# Fitting a minibinder to the helical face of a HEPN domain-containing protein

The surface that our binder covered was a mostly helical patch, with aromatic and aliphatic side chains running through it and charged and polar groups alongside. It belonged to a HEPN domain-containing protein from Lactobacillaceae, and the sequence here may be just one domain.

The target: MDLTKYRIDPAKFALACVHSSPDLTTQDKLRVYKEAYEEALTFYHQIQTAVINKGRSKEDHSLKEMGDFFDLKN

The starting minibinder, 83 residues long: SLSPEDKLIHKLHRRFIARALKLIAPSYKKEAPDIQKLIKVLSSDDPDIDYDAALNDLKDLINKIVKNNPSRRDSVEEVMKAI

Co-folded model of the target and the binder:
Amino acid sequence: MDLTKYRIDPAKFALACVHSSPDLTTQDKLRVYKEAYEEALTFYHQIQTAVINKGRSKEDHSLKEMGDFFDLKN
Amino acid sequence: SLSPEDKLIHKLHRRFIARALKLIAPSYKKEAPDIQKLIKVLSSDDPDIDYDAALNDLKDLINKIVKNNPSRRDSVEEVMKAI
């Protein structure tokens, strides 16, 4: 999977969201910035985790199937 | 046929786009019904949502927003570049 497709600069994204909402109070602008920054970080982290798990998915399924097999013998 | 991981990645991306739309939506009252409809589609837990169709609907919505609010073209386009 190409991670560069989902690369995001959280500060740049958060500023763009604030600038797209110019009629907000200062307090609302700070809220939008913080929430956008946190959403961008969360999104990128989730994508990184999903890509790592994609590389491990086949091996993990094999281990799980082996464990289930042993449980059935009991 | 998408892998379960690719379906997850597309779901995460759709949900992020929906959250971005939610953040800017209060400034676009004229477009609000269209924005809310798209947020609902993008926020769906259905992993079989047509991802490309949703992105095309997003492009159409953004074009409408920019047409109605030309002074905000640059900032709206920066949001779109990020997502």

Every structure and every effect on binding came from computational prediction, and none was measured.

At the start, the binder's first helix lay across target Phe13, Phe43 and Ile47, while its fourth helix covered target Ala16, Cys17 and Ser20. Each mutant made swaps in the best binder so far, which I'll call the baseline.

## 1. Positions 9, 75 and 82

The combination p.Ile9Leu, p.Ser75Ala and p.Ala82Gln was worth a look, because it improved predicted binding. Leu9 kept target Met1, Tyr6 and Ile47 but let go of Ala50. Ala75 stayed against target Ser20 without serine's hydrogen bonds, while Gln82 traded contact with target Ile8 for a hydrogen bond to the backbone of target Asp9. That bond may have helped, though no swap was tested alone. All three entered the baseline.

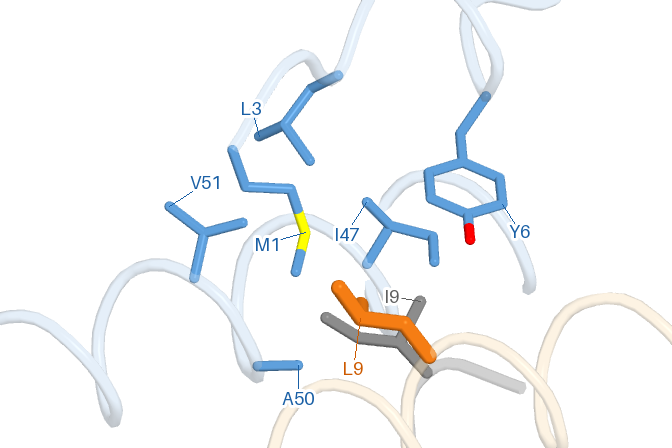
Here is p.Ile9Leu, old side chain gray and new one orange, with target residues including Met1, Tyr6 and Ile47 in blue. Each close-up shows one of several predicted models, with close polar atoms joined by dashes; a bond that most other predictions lack is treated as absent in the text.

## 2. Positions 6, 12 and 82

With p.Asp6Glu, p.Leu12Glu and p.Gln82Leu, the modelled interaction suffered. Glu6 settled against target Met1. Leu12 had rested on target Gln46 and Ile47, whereas Glu12 only hydrogen-bonded to Gln46. Leu82 added contact with target Ile8 and Lys12 but lost the bond to Asp9. Perhaps polar and greasy groups had each landed where the other suited better. The baseline stood.

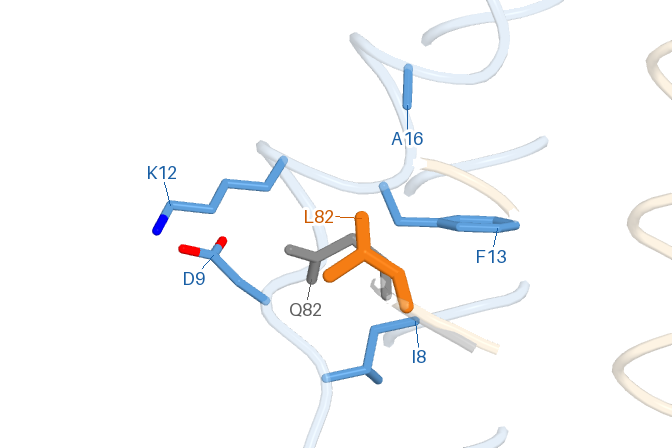
The swap p.Gln82Leu is shown beside target Ile8, Asp9, Lys12 and Phe13.

## 3. Positions 12, 16 and 20

Introducing p.Leu12Val, p.Phe16Val and p.Ala20Ile gave a steep decline in predicted binding, and the mutant was dropped. It could not be placed reliably on the target, so we have only the old contacts. Binder Phe16 had nestled among target Ile8, Phe13, Glu39, Ala40 and Phe43, flanked by the other two positions. Losing that ring, or putting three beta-branched residues into one helix, could have been responsible.

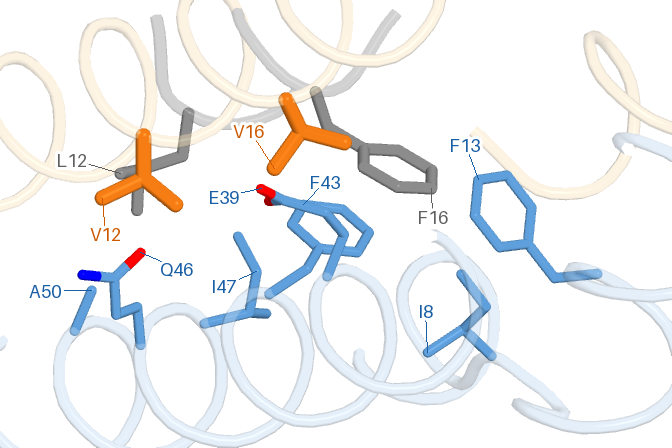
The swaps p.Phe16Val and p.Leu12Val appear with target Phe13, Phe43, Gln46 and Ile47.

## 4. Positions 28, 72 and 83

For p.Tyr28Ser, p.Arg72Ile and p.Ile83Trp, the computed binding outlook was strongly negative. All three sat in binder loops: Tyr28 had hydrogen-bonded to the backbone of target Ser20, Arg72 had leaned on target Pro22, and Ile83 on target Phe13. Serine probably lacked tyrosine's reach, but no trustworthy arrangement of the complex emerged to confirm that. Nothing was carried forward.

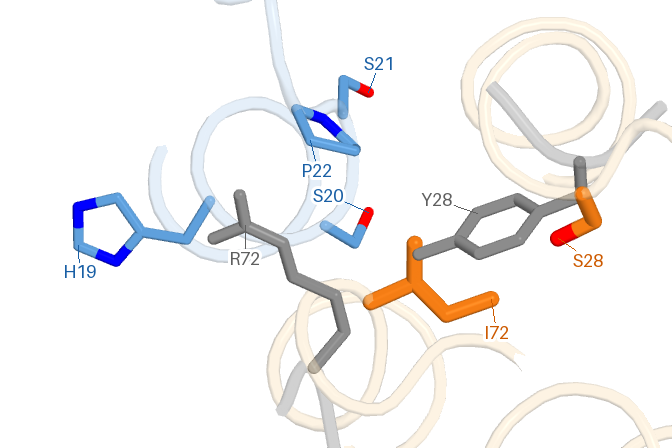
Laid onto the earlier design's pose, p.Arg72Ile and p.Tyr28Ser are seen near target Ser20 and Pro22.

## 5. Positions 10, 13 and 28

All told, the p.His10Trp, p.His13Trp and p.Tyr28Val mutant was predicted to bind more weakly. Both tryptophans, on the first helix, reached target Leu3, and position 13 kept target Phe43 while exchanging Tyr6 for Met1. Val28 lost the tyrosine's hold on target Ser20. The added bulk apparently did not make up for what was lost, and the baseline stayed.

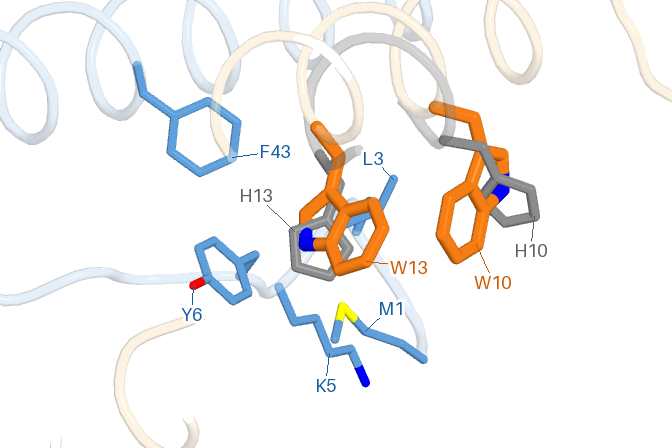
Target Met1, Leu3, Tyr6 and Phe43 are drawn around p.His13Trp and p.His10Trp.

## 6. Positions 28, 72 and 83

The set p.Tyr28Phe, p.Arg72Met and p.Ile83Phe deserved a look, because it hardly moved predicted binding. Phe28 lost the hydrogen bond but still lay on target Ser20, Met72 touched target Ser20 and Pro22, and Phe83 only grazed target Phe13. Binder Ser27 picked up a bond to the backbone of target Ser20, which may have compensated. These swaps were not kept.

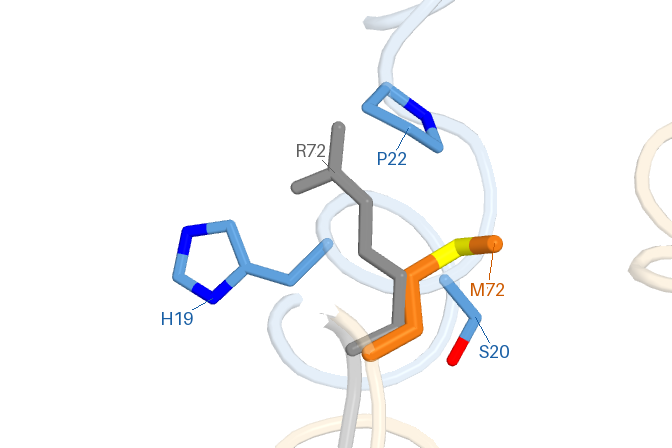
This view shows p.Arg72Met with target His19, Ser20 and Pro22.

## 7. Positions 12, 19 and 65

With p.Leu12Pro, p.Arg19Lys and p.Ile65Leu, the modelled interaction benefited greatly. Pro12 kept target Gln46 and touched Phe43 in place of Ile47. Lys19 moved the salt bridge from target Glu39 to Glu35 while still resting on Glu39. Position 65, in the third helix, made no lasting target contact before or after.

Now, proline usually strains a helix, so this was surprising. It may have adjusted how the first helix lay, but we cannot separate that from the other swaps. This mutant became the baseline.

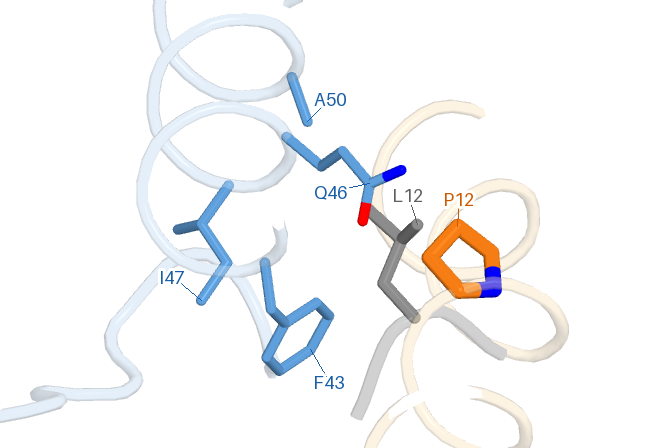
The swap p.Leu12Pro is drawn with target Phe43, Gln46, Ile47 and Ala50.

## 8. Positions 55, 77 and 81

Bringing in p.Leu55Met, p.Glu77Lys and p.Lys81Arg produced a large decline in expected binding. Binder Lys81 had merely brushed target Tyr6, whereas Arg81 came close to target Lys12, positive against positive. Repulsion was a plausible cause. Positions 55 and 77 had no stable contact with the target in either form, so the contacts cannot explain any part they played. The baseline held.

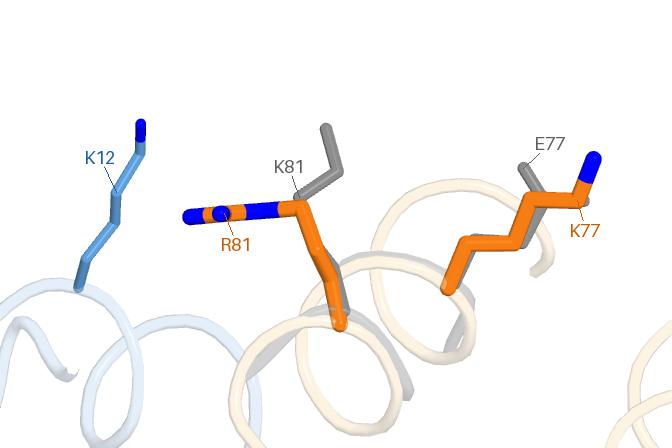
The swaps p.Lys81Arg and p.Glu77Lys are shown with target Lys12.

## 9. Positions 2, 16 and 81

For p.Leu2Gln, p.Phe16Glu and p.Lys81Arg, the predicted outlook was sharply negative, with no dependable placement of the binder. Binder Leu2 and Lys81 had been marginal, but Phe16 had lain against target Phe13, Glu39, Ala40 and Phe43. A carboxylate would probably be costly in that largely nonpolar site, especially beside another glutamate, although Arg81 was also a suspect. The mutant was discarded.

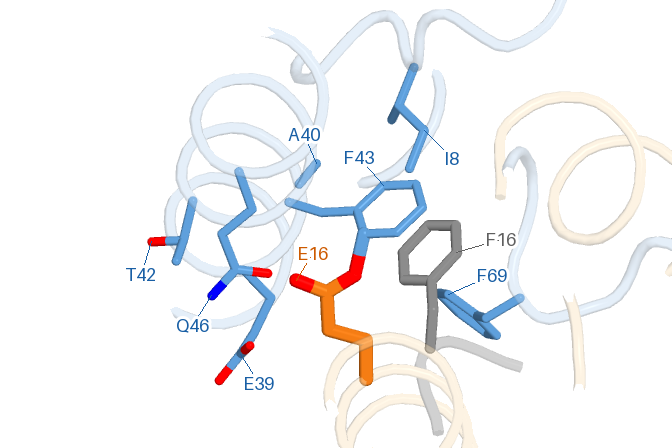
Target Ile8, Glu39, Ala40 and Phe43 accompany p.Phe16Glu.

## 10. Positions 2, 62 and 83

Taken together, p.Leu2Pro, p.Ile62Ala and p.Ile83Ala weakened computed binding. Ala83 kept a backbone hydrogen bond to target Tyr6 but no longer reached target Phe13, and Pro2 lost a faint touch on target Met1. Position 62 was off the interface, though shrinking it might have loosened the binder's own packing. The baseline was unchanged.

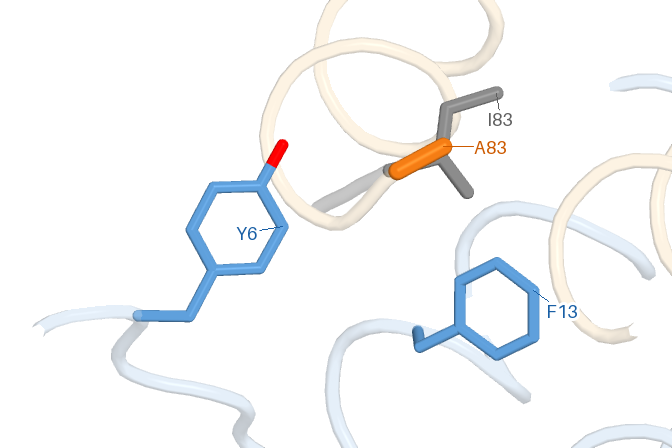
Here p.Ile83Ala appears beside target Tyr6 and Phe13.

## 11. Positions 2, 9 and 16

The trio p.Leu2Asn, p.Leu9Gln and p.Phe16Leu was worth a look, because it badly impaired predicted binding. Leu9 had touched target Leu3, Thr4, Gln46, Ile47 and Ala50, and Gln9 held none of them, perhaps being too polar for that patch. Leu16 gained target Ile8 but lost Ala40, and Asn2 only skimmed target Lys5. The whole binder shifted on the target, and the swaps were left behind.

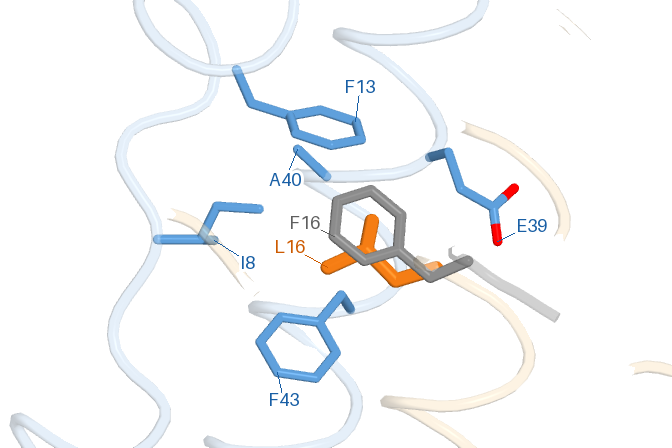
The swap p.Phe16Leu is seen among target Ile8, Phe13, Glu39, Ala40 and Phe43.

## 12. Positions 6, 15 and 51

With p.Asp6Glu, p.Arg15Gln and p.Tyr51Asn, the modelled interaction suffered heavily. Binder Asp6 had hydrogen-bonded to the backbone of target Leu3, despite the like charge of target Asp2 nearby. The longer Glu6 lost that bond and formed a salt bridge with target Lys54. Positions 15 and 51 had scarcely met the target, so the backbone bond may have mattered, though effects within the binder remained possible. The baseline stood.

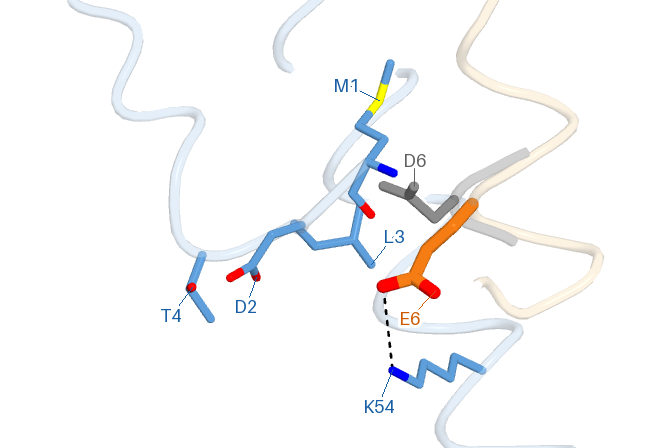
This close-up shows p.Asp6Glu with target Asp2, Leu3 and Lys54.

## 13. Positions 6, 19 and 78

Introducing p.Asp6Val, p.Lys19Tyr and p.Glu78Phe brought a severe decline in predicted binding. Val6 still touched target Leu3, but without the hydrogen bond. Tyr19 replaced the salt bridge to target Glu35 with a bond to its backbone, and Phe78 spread from target Ala16 onto Leu15. Extra nonpolar contact seemed a poor substitute for the original polar pairings. None of these swaps was retained.

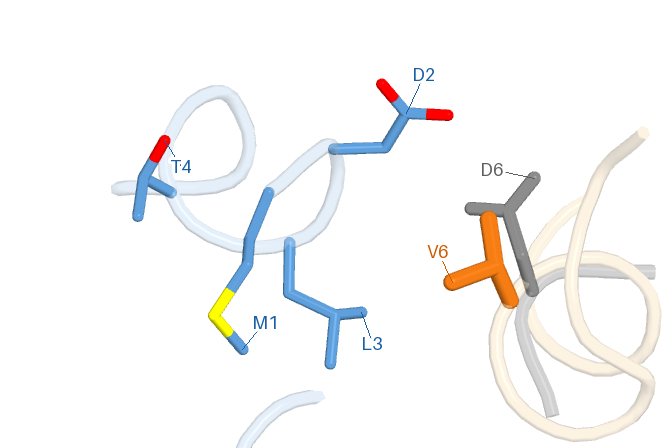
Target Met1, Asp2, Leu3 and Thr4 are drawn with p.Asp6Val.

## 14. Positions 16, 20 and 51

For p.Phe16Met, p.Ala20Leu and p.Tyr51Phe, the computed outlook was very unfavorable. Met16 kept target Glu39 and Phe43 and gained Ile8, but lost Phe13 and Ala40. Leu20 touched only target Phe13, as alanine had, and Phe51 lost a glancing contact with target Leu3. A flexible chain probably filled the site at position 16 less well than a flat ring. The baseline remained.

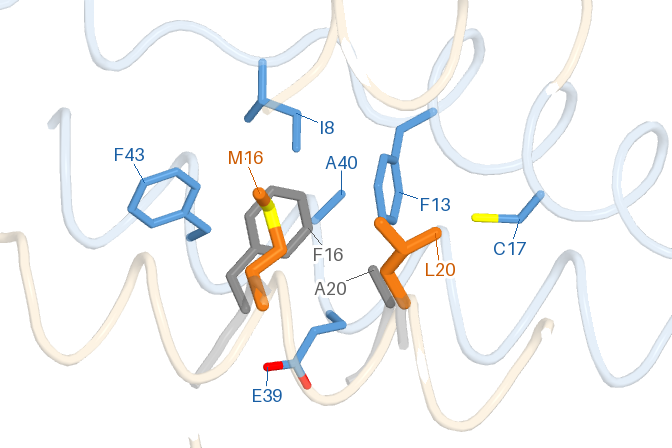
The swaps p.Phe16Met and p.Ala20Leu appear with target Phe13, Cys17, Ala40 and Phe43.

## 15. Positions 19, 27 and 81

All told, the p.Lys19His, p.Ser27Leu and p.Lys81Leu mutant was expected to bind far more weakly. His19, shorter and mostly uncharged, lost the salt bridge to target Glu35. Leu27 lay against target Ser20 and Ser21 but gave up the hydrogen bond to Ser21, and Leu81 made no persistent contact. Those missing polar links offered a likely explanation, and the mutant was set aside.

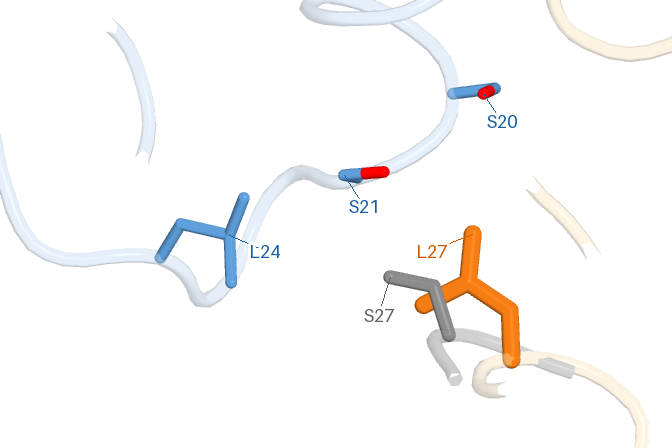
Here p.Ser27Leu is shown near target Ser20, Ser21 and Leu24.

## 16. Positions 9, 13 and 16

The combination p.Leu9Ile, p.His13Met and p.Phe16Leu merited a look, because it greatly impaired modelled binding. Ile9 picked up target Met1 and Tyr6 but lost Thr4, Gln46 and Ala50. Met13 kept target Phe43 and exchanged Leu3 for Tyr6, while Leu16 again gained target Ile8 and lost Ala40. All three newcomers were nonpolar, suggesting that shape mattered as well as greasiness. The baseline was kept.

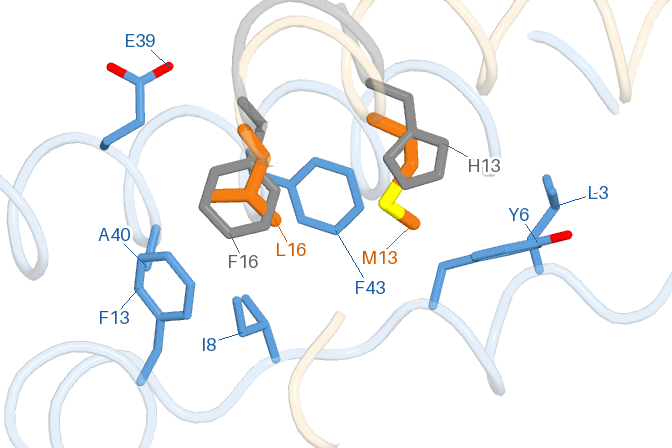
Target Tyr6, Ile8, Phe13 and Phe43 are shown around p.Phe16Leu and p.His13Met.

## What this target wanted

The best design was the seventh mutant, predicted to bind far better than the start, with a confidently modelled interface. It carried p.Ile9Leu, p.Leu12Pro, p.Arg19Lys, p.Ile65Leu, p.Ser75Ala and p.Ala82Gln.

Its sequence: SLSPEDKLLHKPHRRFIAKALKLIAPSYKKEAPDIQKLIKVLSSDDPDIDYDAALNDLKDLINKLVKNNPSRRDAVEEVMKQI

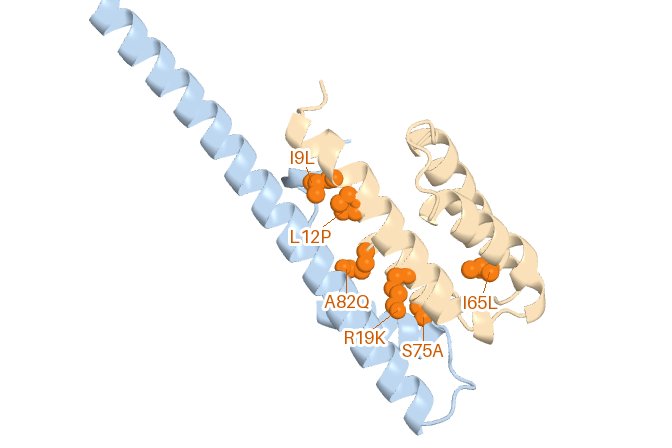
The whole final complex shows the target in pale blue and the binder in pale orange, with side chains that differ from the start as orange spheres.

So what should we take away? Swaps always came in groups, so each preference is an inference. Along the binder's first helix, the predictions favored leucine at 9 against target Ile47 and Ala50, proline at 12 and histidine at 13 against target Phe43, phenylalanine at 16 between target Phe13 and Phe43, and a small alanine at 20. Toward the binder's far end, they favored Ala75 against target His19 and Ser20, and Ile83 against target Phe13.

Around that core, they favored specific polar partners on the binder: Asp6 for the backbone of target Leu3, Lys19 for target Glu35, Ser27 for target Ser21, and Gln82 for the backbone of target Asp9. At binder position 28, either tyrosine or phenylalanine seemed acceptable against target Ser20.

The predictions argued against trading those polar partners for greasy side chains, bringing positive charge close to target Lys12, and above all replacing binder Phe16, since every mutant without that ring was predicted to bind far more weakly.